A proline at the start of a short helical stretch marks this site on the target, a DUF1289 domain-containing protein from Gammaproteobacteria. Glutamates sit beside it, and a nonpolar patch of leucine, valines and phenylalanine lies nearby. All structures and changes in binding here are computed, not measured.

Target sequence: MQTRVPTPCVGLCSTTYGDSVCRGCKRFAHEIVDWNGYSDVQKAAILRRLGELTSSIVNRYVVIVDASRLREMLETHGLRYHSYQPPECWAYDLFRQTGGRFPRLFDLGLAKLPEAEALTNADIWERIQSEFLAISEAHYERYFRQPLAFD

Starting minibinder, 66 residues: SPPLSPIQRRRIRELFRRYPRALPYIHRAYGEMLENGISRENAEATLEKMLRLERRRFEQELAAIL

Modelled complex:
């Protein structure tokens, strides 16, 4: 029985220009190259890492107050999200697809955390993108980059 | 343990100054949730989550200084 694991591509691929982390889907470059050779278990593990990281970063700026309201608003506006992921990932997909161009956060079942009190929704999205990339690159450097000071 | 450097001491003072400011904001956000039709159950759960996240941020920032 084959379990389908969705490919996280969002149409923005920057690793062909030498980036270690795709700015769109946030996979490491080697994960993109090797994706079609991974088992469903391996793909699921990568997606879980991305979802957990996404949730952690989103929770620096916003908190989910009403997940049902957020889901309903995404569906009403025809915005894509993955229902098996935590609601923080749905919030990330909202920001990604809208650029933060939506009305009040409470109408979407979201609220700002103290760090975001003075930020616009667009500022929040820029912070999330920047931090996602920075953390992913630091993770890459810590766990996958090997010392190349081979003499 | 080694003594804190002057830079560490300054950063710690700044951290301890910032952390208490989050609490009044979180309590105001709770009131705003209720005013914006968020159920009391969800608003209370969110209040507790905000407090937990802010404590975790404080602990992570302190650890990064030390």
């Amino acid at each position: 029985m084959q379990t389908r694991v969705p490919t996280p591509c969002v149409g923005l691929c920057s690793t062909t220009y030498g980036d270690s982390v795709c700015r769109g889907c946030k996979r490491f470059a080697h994960e993109i190259v090797d994706w079609n050779g991974y088992s469903d278990v391996q793909k699921a593990a990568i997606l879980r890492r991305l979802g957990e990281l996404t949730s952690s970063i989103v929770n620096r700026y916003v908190v989910i107050v009403d997940a049902s309201r957020l889901r309903e608003m995404l569906e009403t506006h025809g915005l894509r999200y993955h229902s098996y992921q935590p609601p923080e990932c749905w919030a990330y997909d909202l920001f990604r697809q809208t650029g933060g161009r939506f009305p009040r956060l409470f109408d979407l079942g979201l609220a700002k955390l103290p760090e975001a009190e003075a930020l616009t929704n667009a500022d929040i999205w820029e912070r999330i993108q920047s931090e996602f990339l920075a953390i992913s690159e630091a993770h890459y450097e810590r766990y996958f980059r090997q010392p190349l000071a081979f003499d | 343990s080694p003594p804190l450097s002057p830079i560490q001491r300054r950063r710690i003072r700044e951290l301890f100054r910032r952390y208490p400011r989050a609490l009044p904001y979180i309590h105001r956000a709770y009131g705003e949730m209720l005013e914006n039709g968020i159920s009391r159950e969800n608003a209370e759960a969110t209040l507790e989550k905000m407090l937990r996240l802010e404590r975790r941020r404080f602990e992570q920032e302190l650890a990064a200084i030390l």

The binder lays two helices across the site. In the starting model, its Ala22, Tyr25 and Ile26 (helix 1) and Glu54 (helix 2) surround that proline, target Pro114, while binder Met33 rests on target Val65 and Phe106.

Step 1 flags M33Y as probably looser than the starting design in the prediction, and it is dropped. Tyrosine keeps methionine's contacts with target Val65 and Phe106 and reaches Ala111. Binder Ile38 now touches target Phe106, but binder Glu32 leaves that ring and binder Asn36 loses its hydrogen bond to target Arg104. The cost may lie in disturbing these neighbours.

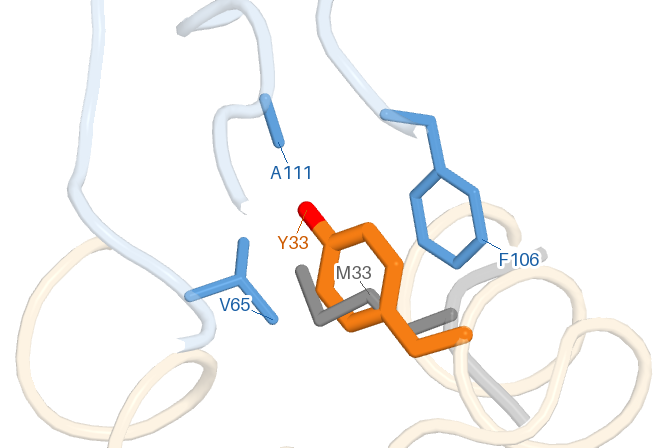
M33Y beside target Val65, Phe106 and Ala111, with the old side chain gray, the new one orange and target residues blue. Here and below, any dashes link polar atoms that lie close in one sampled model; the text counts only contacts that most of the models share.

On the prediction for step 2, R9K+A29M+M33L would make binding about the same. In helix 1, Met29 reaches target Phe106 and Ala111, where alanine only grazes Phe106. Binder Leu33 keeps methionine's partners, position 9 makes no lasting contact, and Thr46 slips off target Val63. The added nonpolar surface brings no net gain, and the set is not kept.

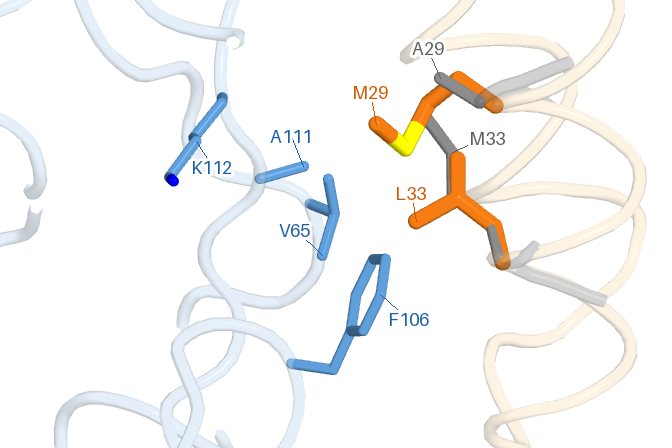
M33L and A29M with target Val65, Phe106, Ala111 and Lys112.

In step 3, R56N leaves the design an equally good binder in the model and is not kept. Neither side chain at this helix 2 position engages the target steadily.

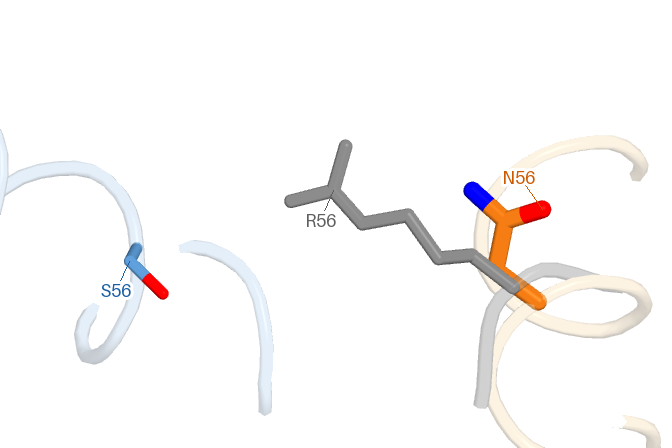
R56N with target Ser56.

With A22G+M33L+E54H in step 4, the binder's predicted hold on the target tightens. In helix 2, His54 stays on target Pro114 and adds a hydrogen bond to Glu115, plausibly a better match for that acid than another glutamate. Binder Gly22 only brushes the proline, Leu33 covers target Val65 and Phe106, and binder Thr46 loses target Val63. No single mutation can take the credit, and all three enter the running best.

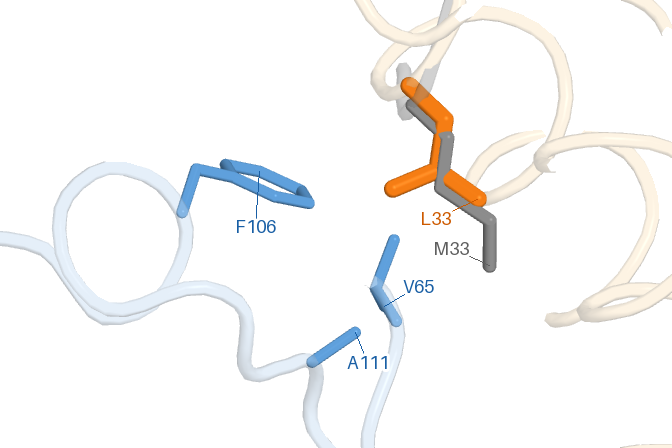
M33L with target Val65, Phe106 and Ala111.

Versus the running best, Q60E in step 5 is predicted to bind equally well. In helix 2, a glancing contact with target Arg60 becomes a salt bridge. Surface ion pairs often gain little because water competes for both charges, which may apply here. Glutamine stays.

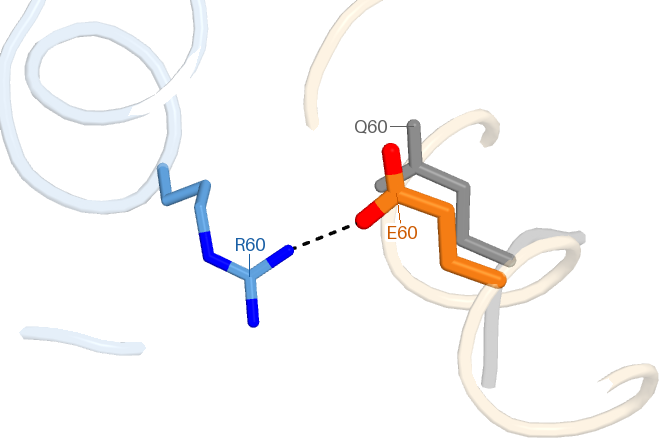
Q60E with target Arg60.

Step 6 flags Y25K+R28K+R57K as probably looser in the model, and the set is dropped. Binder Tyr25 hydrogen-bonds to the backbone of target Lys112 and lies across Lys112, Leu113, Pro114 and Glu117, whereas lysine keeps only the proline. Binder position 28 loses its salt bridge to target Glu117, and position 57 its hydrogen bond to the backbone of target Arg60. The binder's Ile26, Met50 and His54 lose packing too.

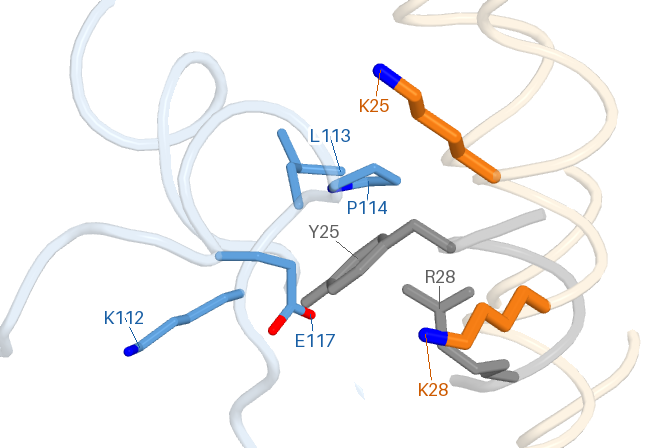
Y25K and R28K with target Lys112, Leu113, Pro114 and Glu117.

On the prediction for step 7, R9K alone would make binding no different. This helix 1 position has no stable target contact with either side chain, and arginine stays.

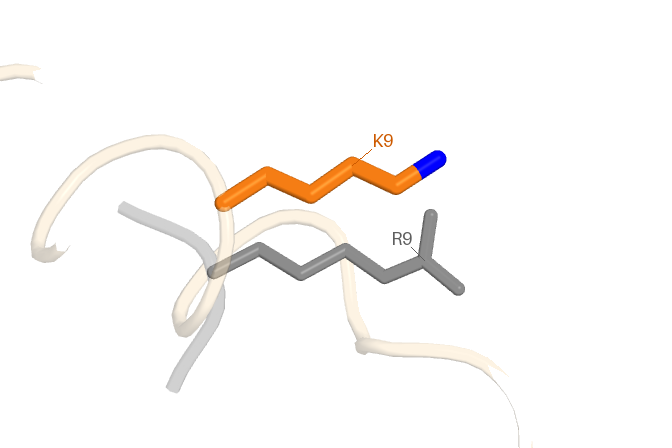
R9K, with no target residue near enough to draw.

In step 8, R40K leaves the design an equally good binder by prediction. The swap preserves charge at a helix 2 position outside the interface and is not carried forward.

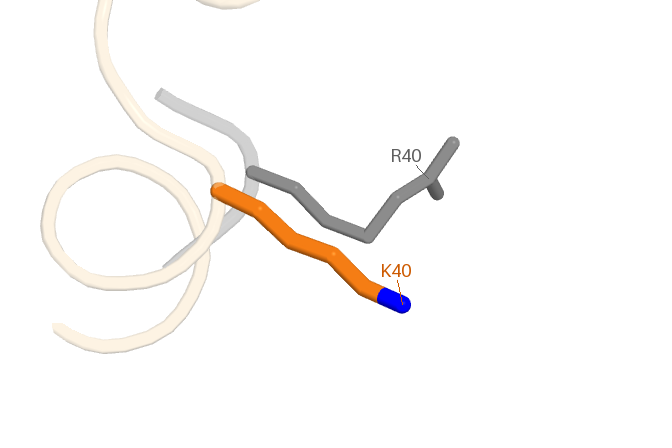
R40K, with no target residue within drawing range.

With H54T in step 9, the modelled hold loosens. The shorter threonine scarcely reaches target Pro114 and loses the hydrogen bond to Glu115. Binder Arg57 forms a salt bridge with that glutamate, apparently without making up the loss. Histidine stays.

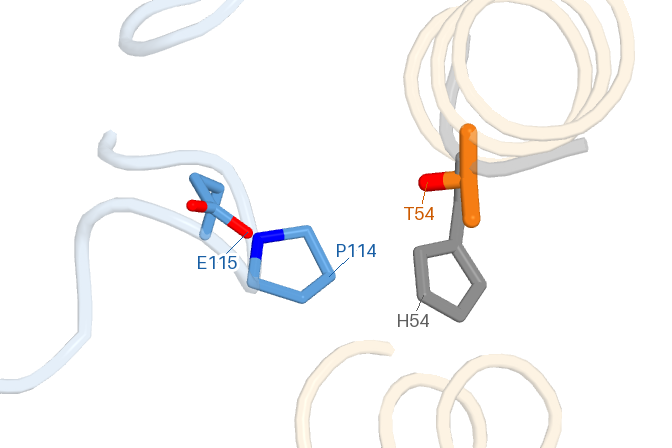
H54T with target Pro114 and Glu115.

Versus the running best, P24A in step 10 is predicted to bind better, and it is kept. Neither residue makes steady contact with the target, so the effect seems indirect: alanine restores the backbone NH that proline lacks and may let helix 1 settle. Binder Met50 gains contact with target Ala111, and target Glu115 trades its hydrogen bond with binder His54 for a salt bridge with binder Arg57.

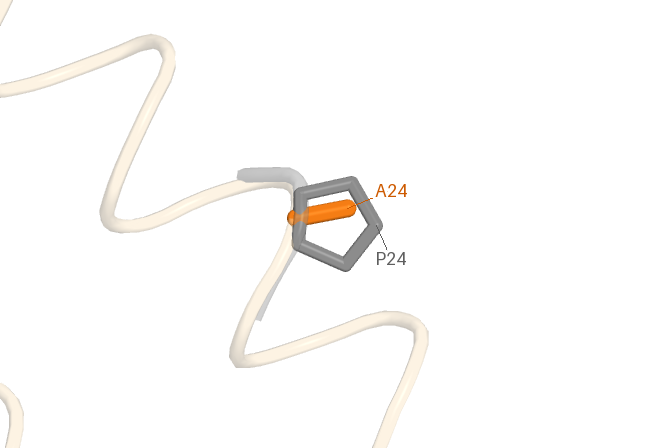
P24A, with no target residue close enough to show.

Step 11 flags I26L+R28K+K49H as probably looser by prediction, and the set is dropped. Binder Leu26 still meets target Pro114, but the salt bridges from binder position 28 to target Glu117 and from position 49, in helix 2, to target Glu88 disappear. Histidine is shorter than lysine and mostly neutral, so it plausibly suits that acid less, though it is not tested alone.

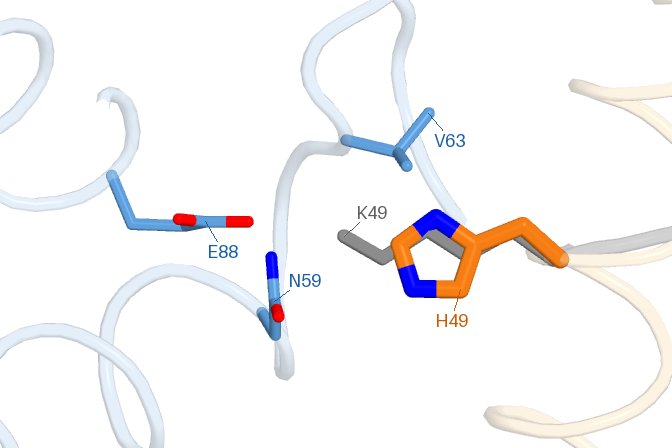
K49H with target Asn59, Val63 and Glu88.

On the prediction for step 12, L33Y would make binding no different, so leucine stays. The ring again adds target Ala111 to Val65 and Phe106. Binder His54 regains its hydrogen bond, while binder Arg28 and Arg57 lose their salt bridges. As in step 1, tyrosine's extra reach seems to be paid for elsewhere.

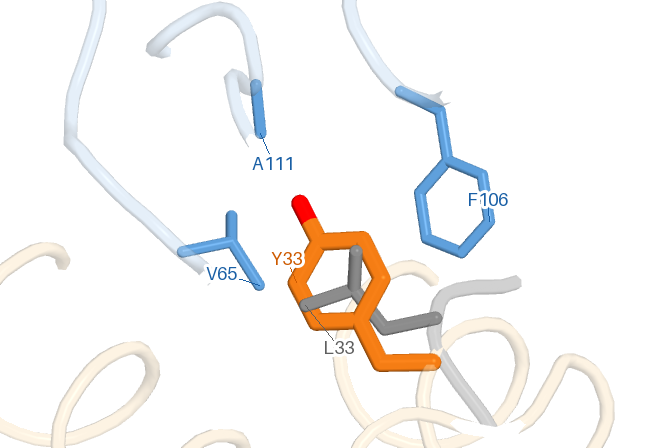
L33Y with target Val65, Phe106 and Ala111.

In step 13, T46M+K49W+L53I leaves the design a far weaker predicted binder and is rejected. In the running best, Thr46 skims target Val63, Ile64 and Val65, binder Lys49 pairs with target Glu88, and binder Leu53 rests on target Asn59 and Leu113. The variant cannot be placed reliably, so its contacts are unknown. Crowding along this face of helix 2 is one possibility.

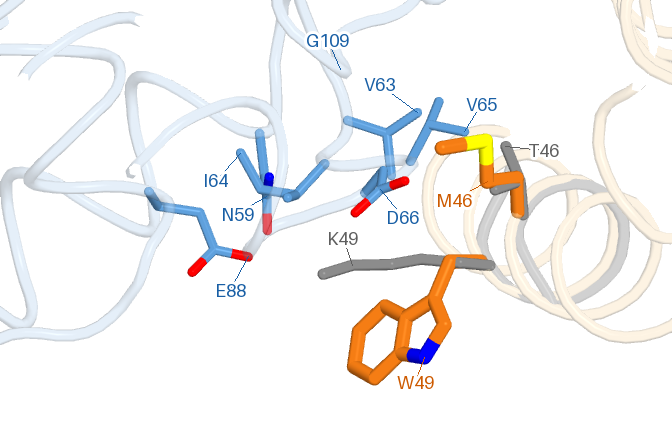
K49W and T46M laid onto the earlier design's pose, with target Asn59, Val63, Ile64, Val65, Asp66, Glu88 and Gly109.

With G22P in step 14, the computed hold loosens sharply. The new proline touches target Pro114 more fully than glycine does, but binder His54 comes off Pro114 and binder Met50 off target Ala111. The rigid ring may distort helix 1 or displace its neighbours. Glycine stays.

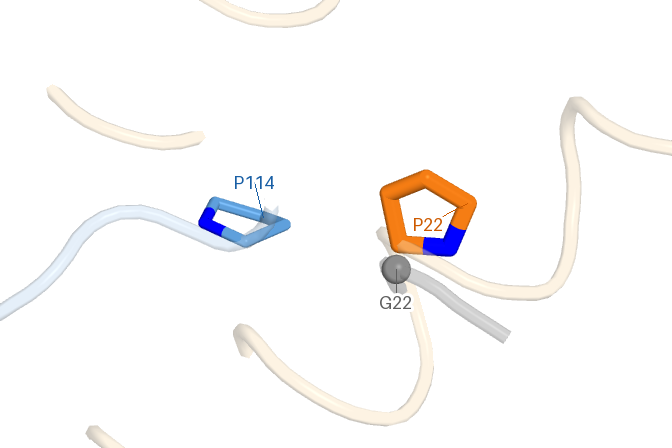
G22P with target Pro114.

Versus the running best, Y25F+E32D+N36S in step 15 is expected to bind equally well and is not kept. Binder Phe25 retains all of tyrosine's packing without the hydrogen bond to target Lys112, suggesting that the ring matters more than the hydroxyl. Farther along helix 1, Asp32 loses contact with target Phe106, while Ser36 maintains it.

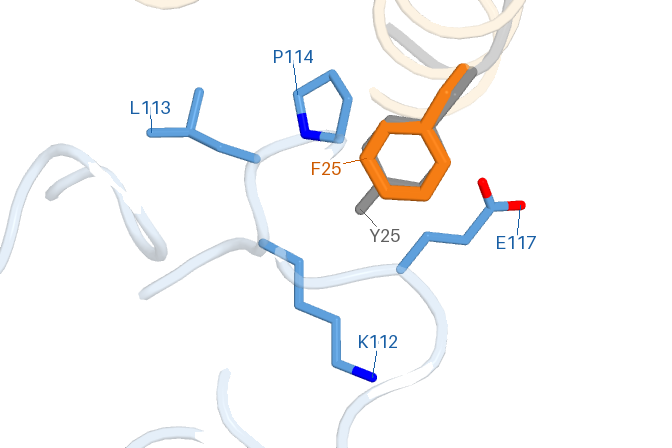
Y25F with target Lys112, Leu113, Pro114 and Glu117.

Step 16 flags Y25R as probably far looser in the model, and it is rejected. Arginine touches target Pro114 and Glu117 but gives up Lys112, including the backbone hydrogen bond, and Leu113. Even beside an acid, a flexible positive side chain seems a poor substitute for a broad aromatic face.

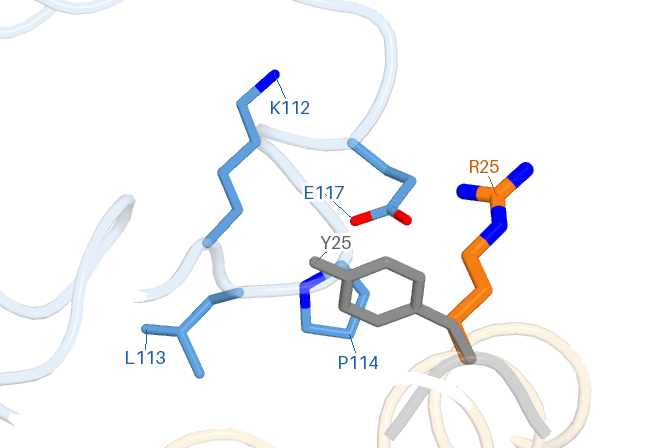
Y25R with target Lys112, Leu113, Pro114 and Glu117.

On the prediction for step 17, R28L+E32G+H54F would make binding weaker, and the set is dropped. Binder Phe54 still covers target Pro114, but Leu28 cannot pair with target Glu117 and Gly32 leaves target Phe106. Binder Lys49 swaps its salt bridge for a hydrogen bond to the backbone of target Ile64. Binder Arg57 loses its backbone bond to target Arg60 and sits near that residue's like charge. The cost may be shared.

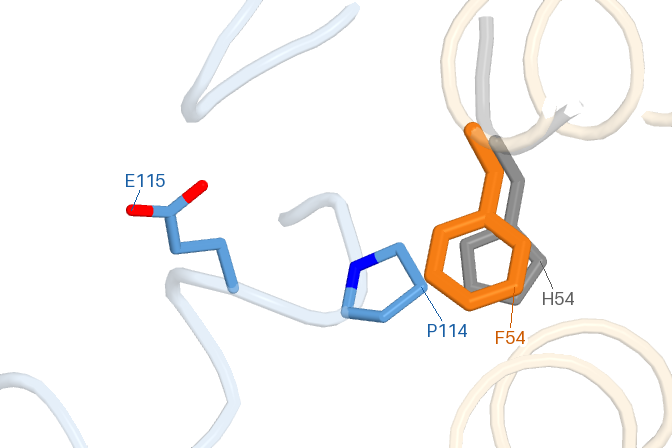
H54F with target Pro114 and Glu115.

In step 18, Y25L+R28L+R57A leaves the design a weaker binder by computation and is discarded. Binder Leu25 misses target Lys112 and Leu113, while Leu28 and Ala57 make no lasting contact. The salt bridges to target Glu117, Glu115 and, indirectly, Glu88 all go. These nonpolar replacements seem ill suited to the site's acidic rim.

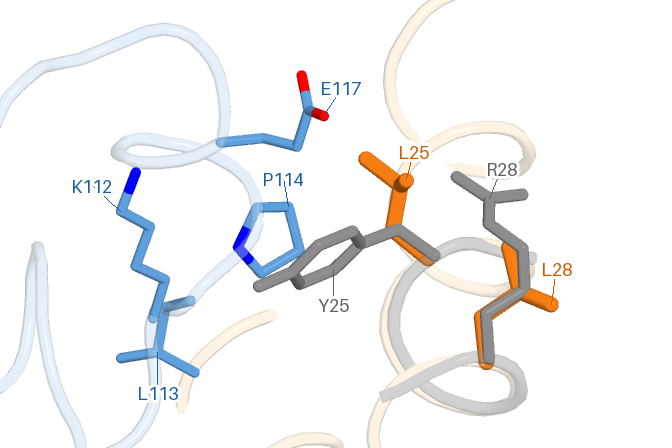
Y25L and R28L with target Lys112, Leu113, Pro114 and Glu117.

With R28K in step 19, the predicted hold is essentially unchanged, and arginine stays. The salt bridge to target Glu117 is lost, as is binder Met50's contact with target Ala111. Both therefore look dispensable, which points to the other mutations as the likelier causes in steps 6 and 11.

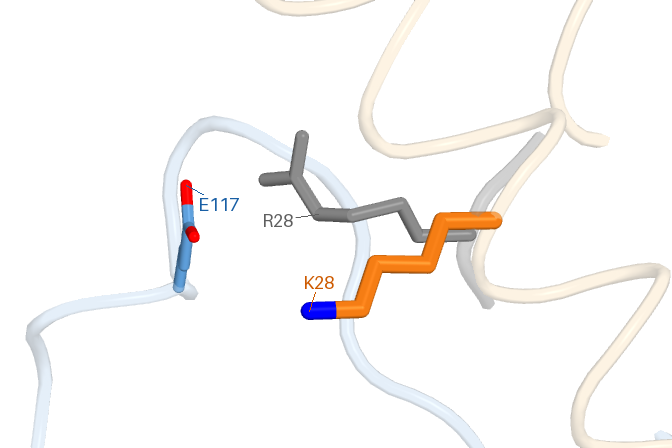
R28K with target Glu117.

The best design overall comes from step 10 and carries A22G+P24A+M33L+E54H. It is predicted to bind far better than the start, with a confidently modelled interface.

Final sequence: SPPLSPIQRRRIRELFRRYPRGLAYIHRAYGELLENGISRENAEATLEKMLRLHRRRFEQELAAIL

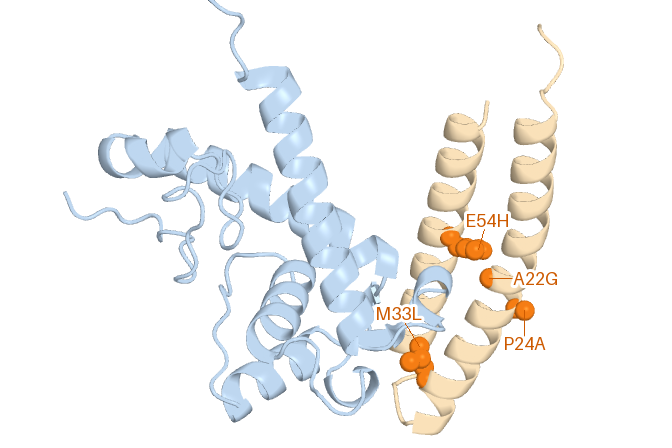
The final complex, with the target pale blue, the binder pale orange and side chains that differ from the start as orange spheres.

The predictions favor a binder that wraps target Pro114. They call for an aromatic ring at binder position 25, spanning target Lys112 to Pro114, and a side chain at 54 large enough to reach the proline, with histidine preferred to threonine. Nonpolar residues at binder positions 33, 50 and 53 cover target Val63, Val65, Phe106 and Leu113, and extra bulk at 29 or 33 shows no benefit. Binder Lys49 and Arg57 pair with target Glu88 and Glu115 and look worth keeping, although they are only changed alongside other residues. Binder position 28 accepts lysine as well as arginine.

The predictions disfavor proline at binder positions 22 and 24, flexible charged replacements for the ring at 25, and the bulkier combination tried at 46, 49 and 53. Swapping surface arginines away from the interface or adding a salt bridge to target Arg60 brings no predicted gain.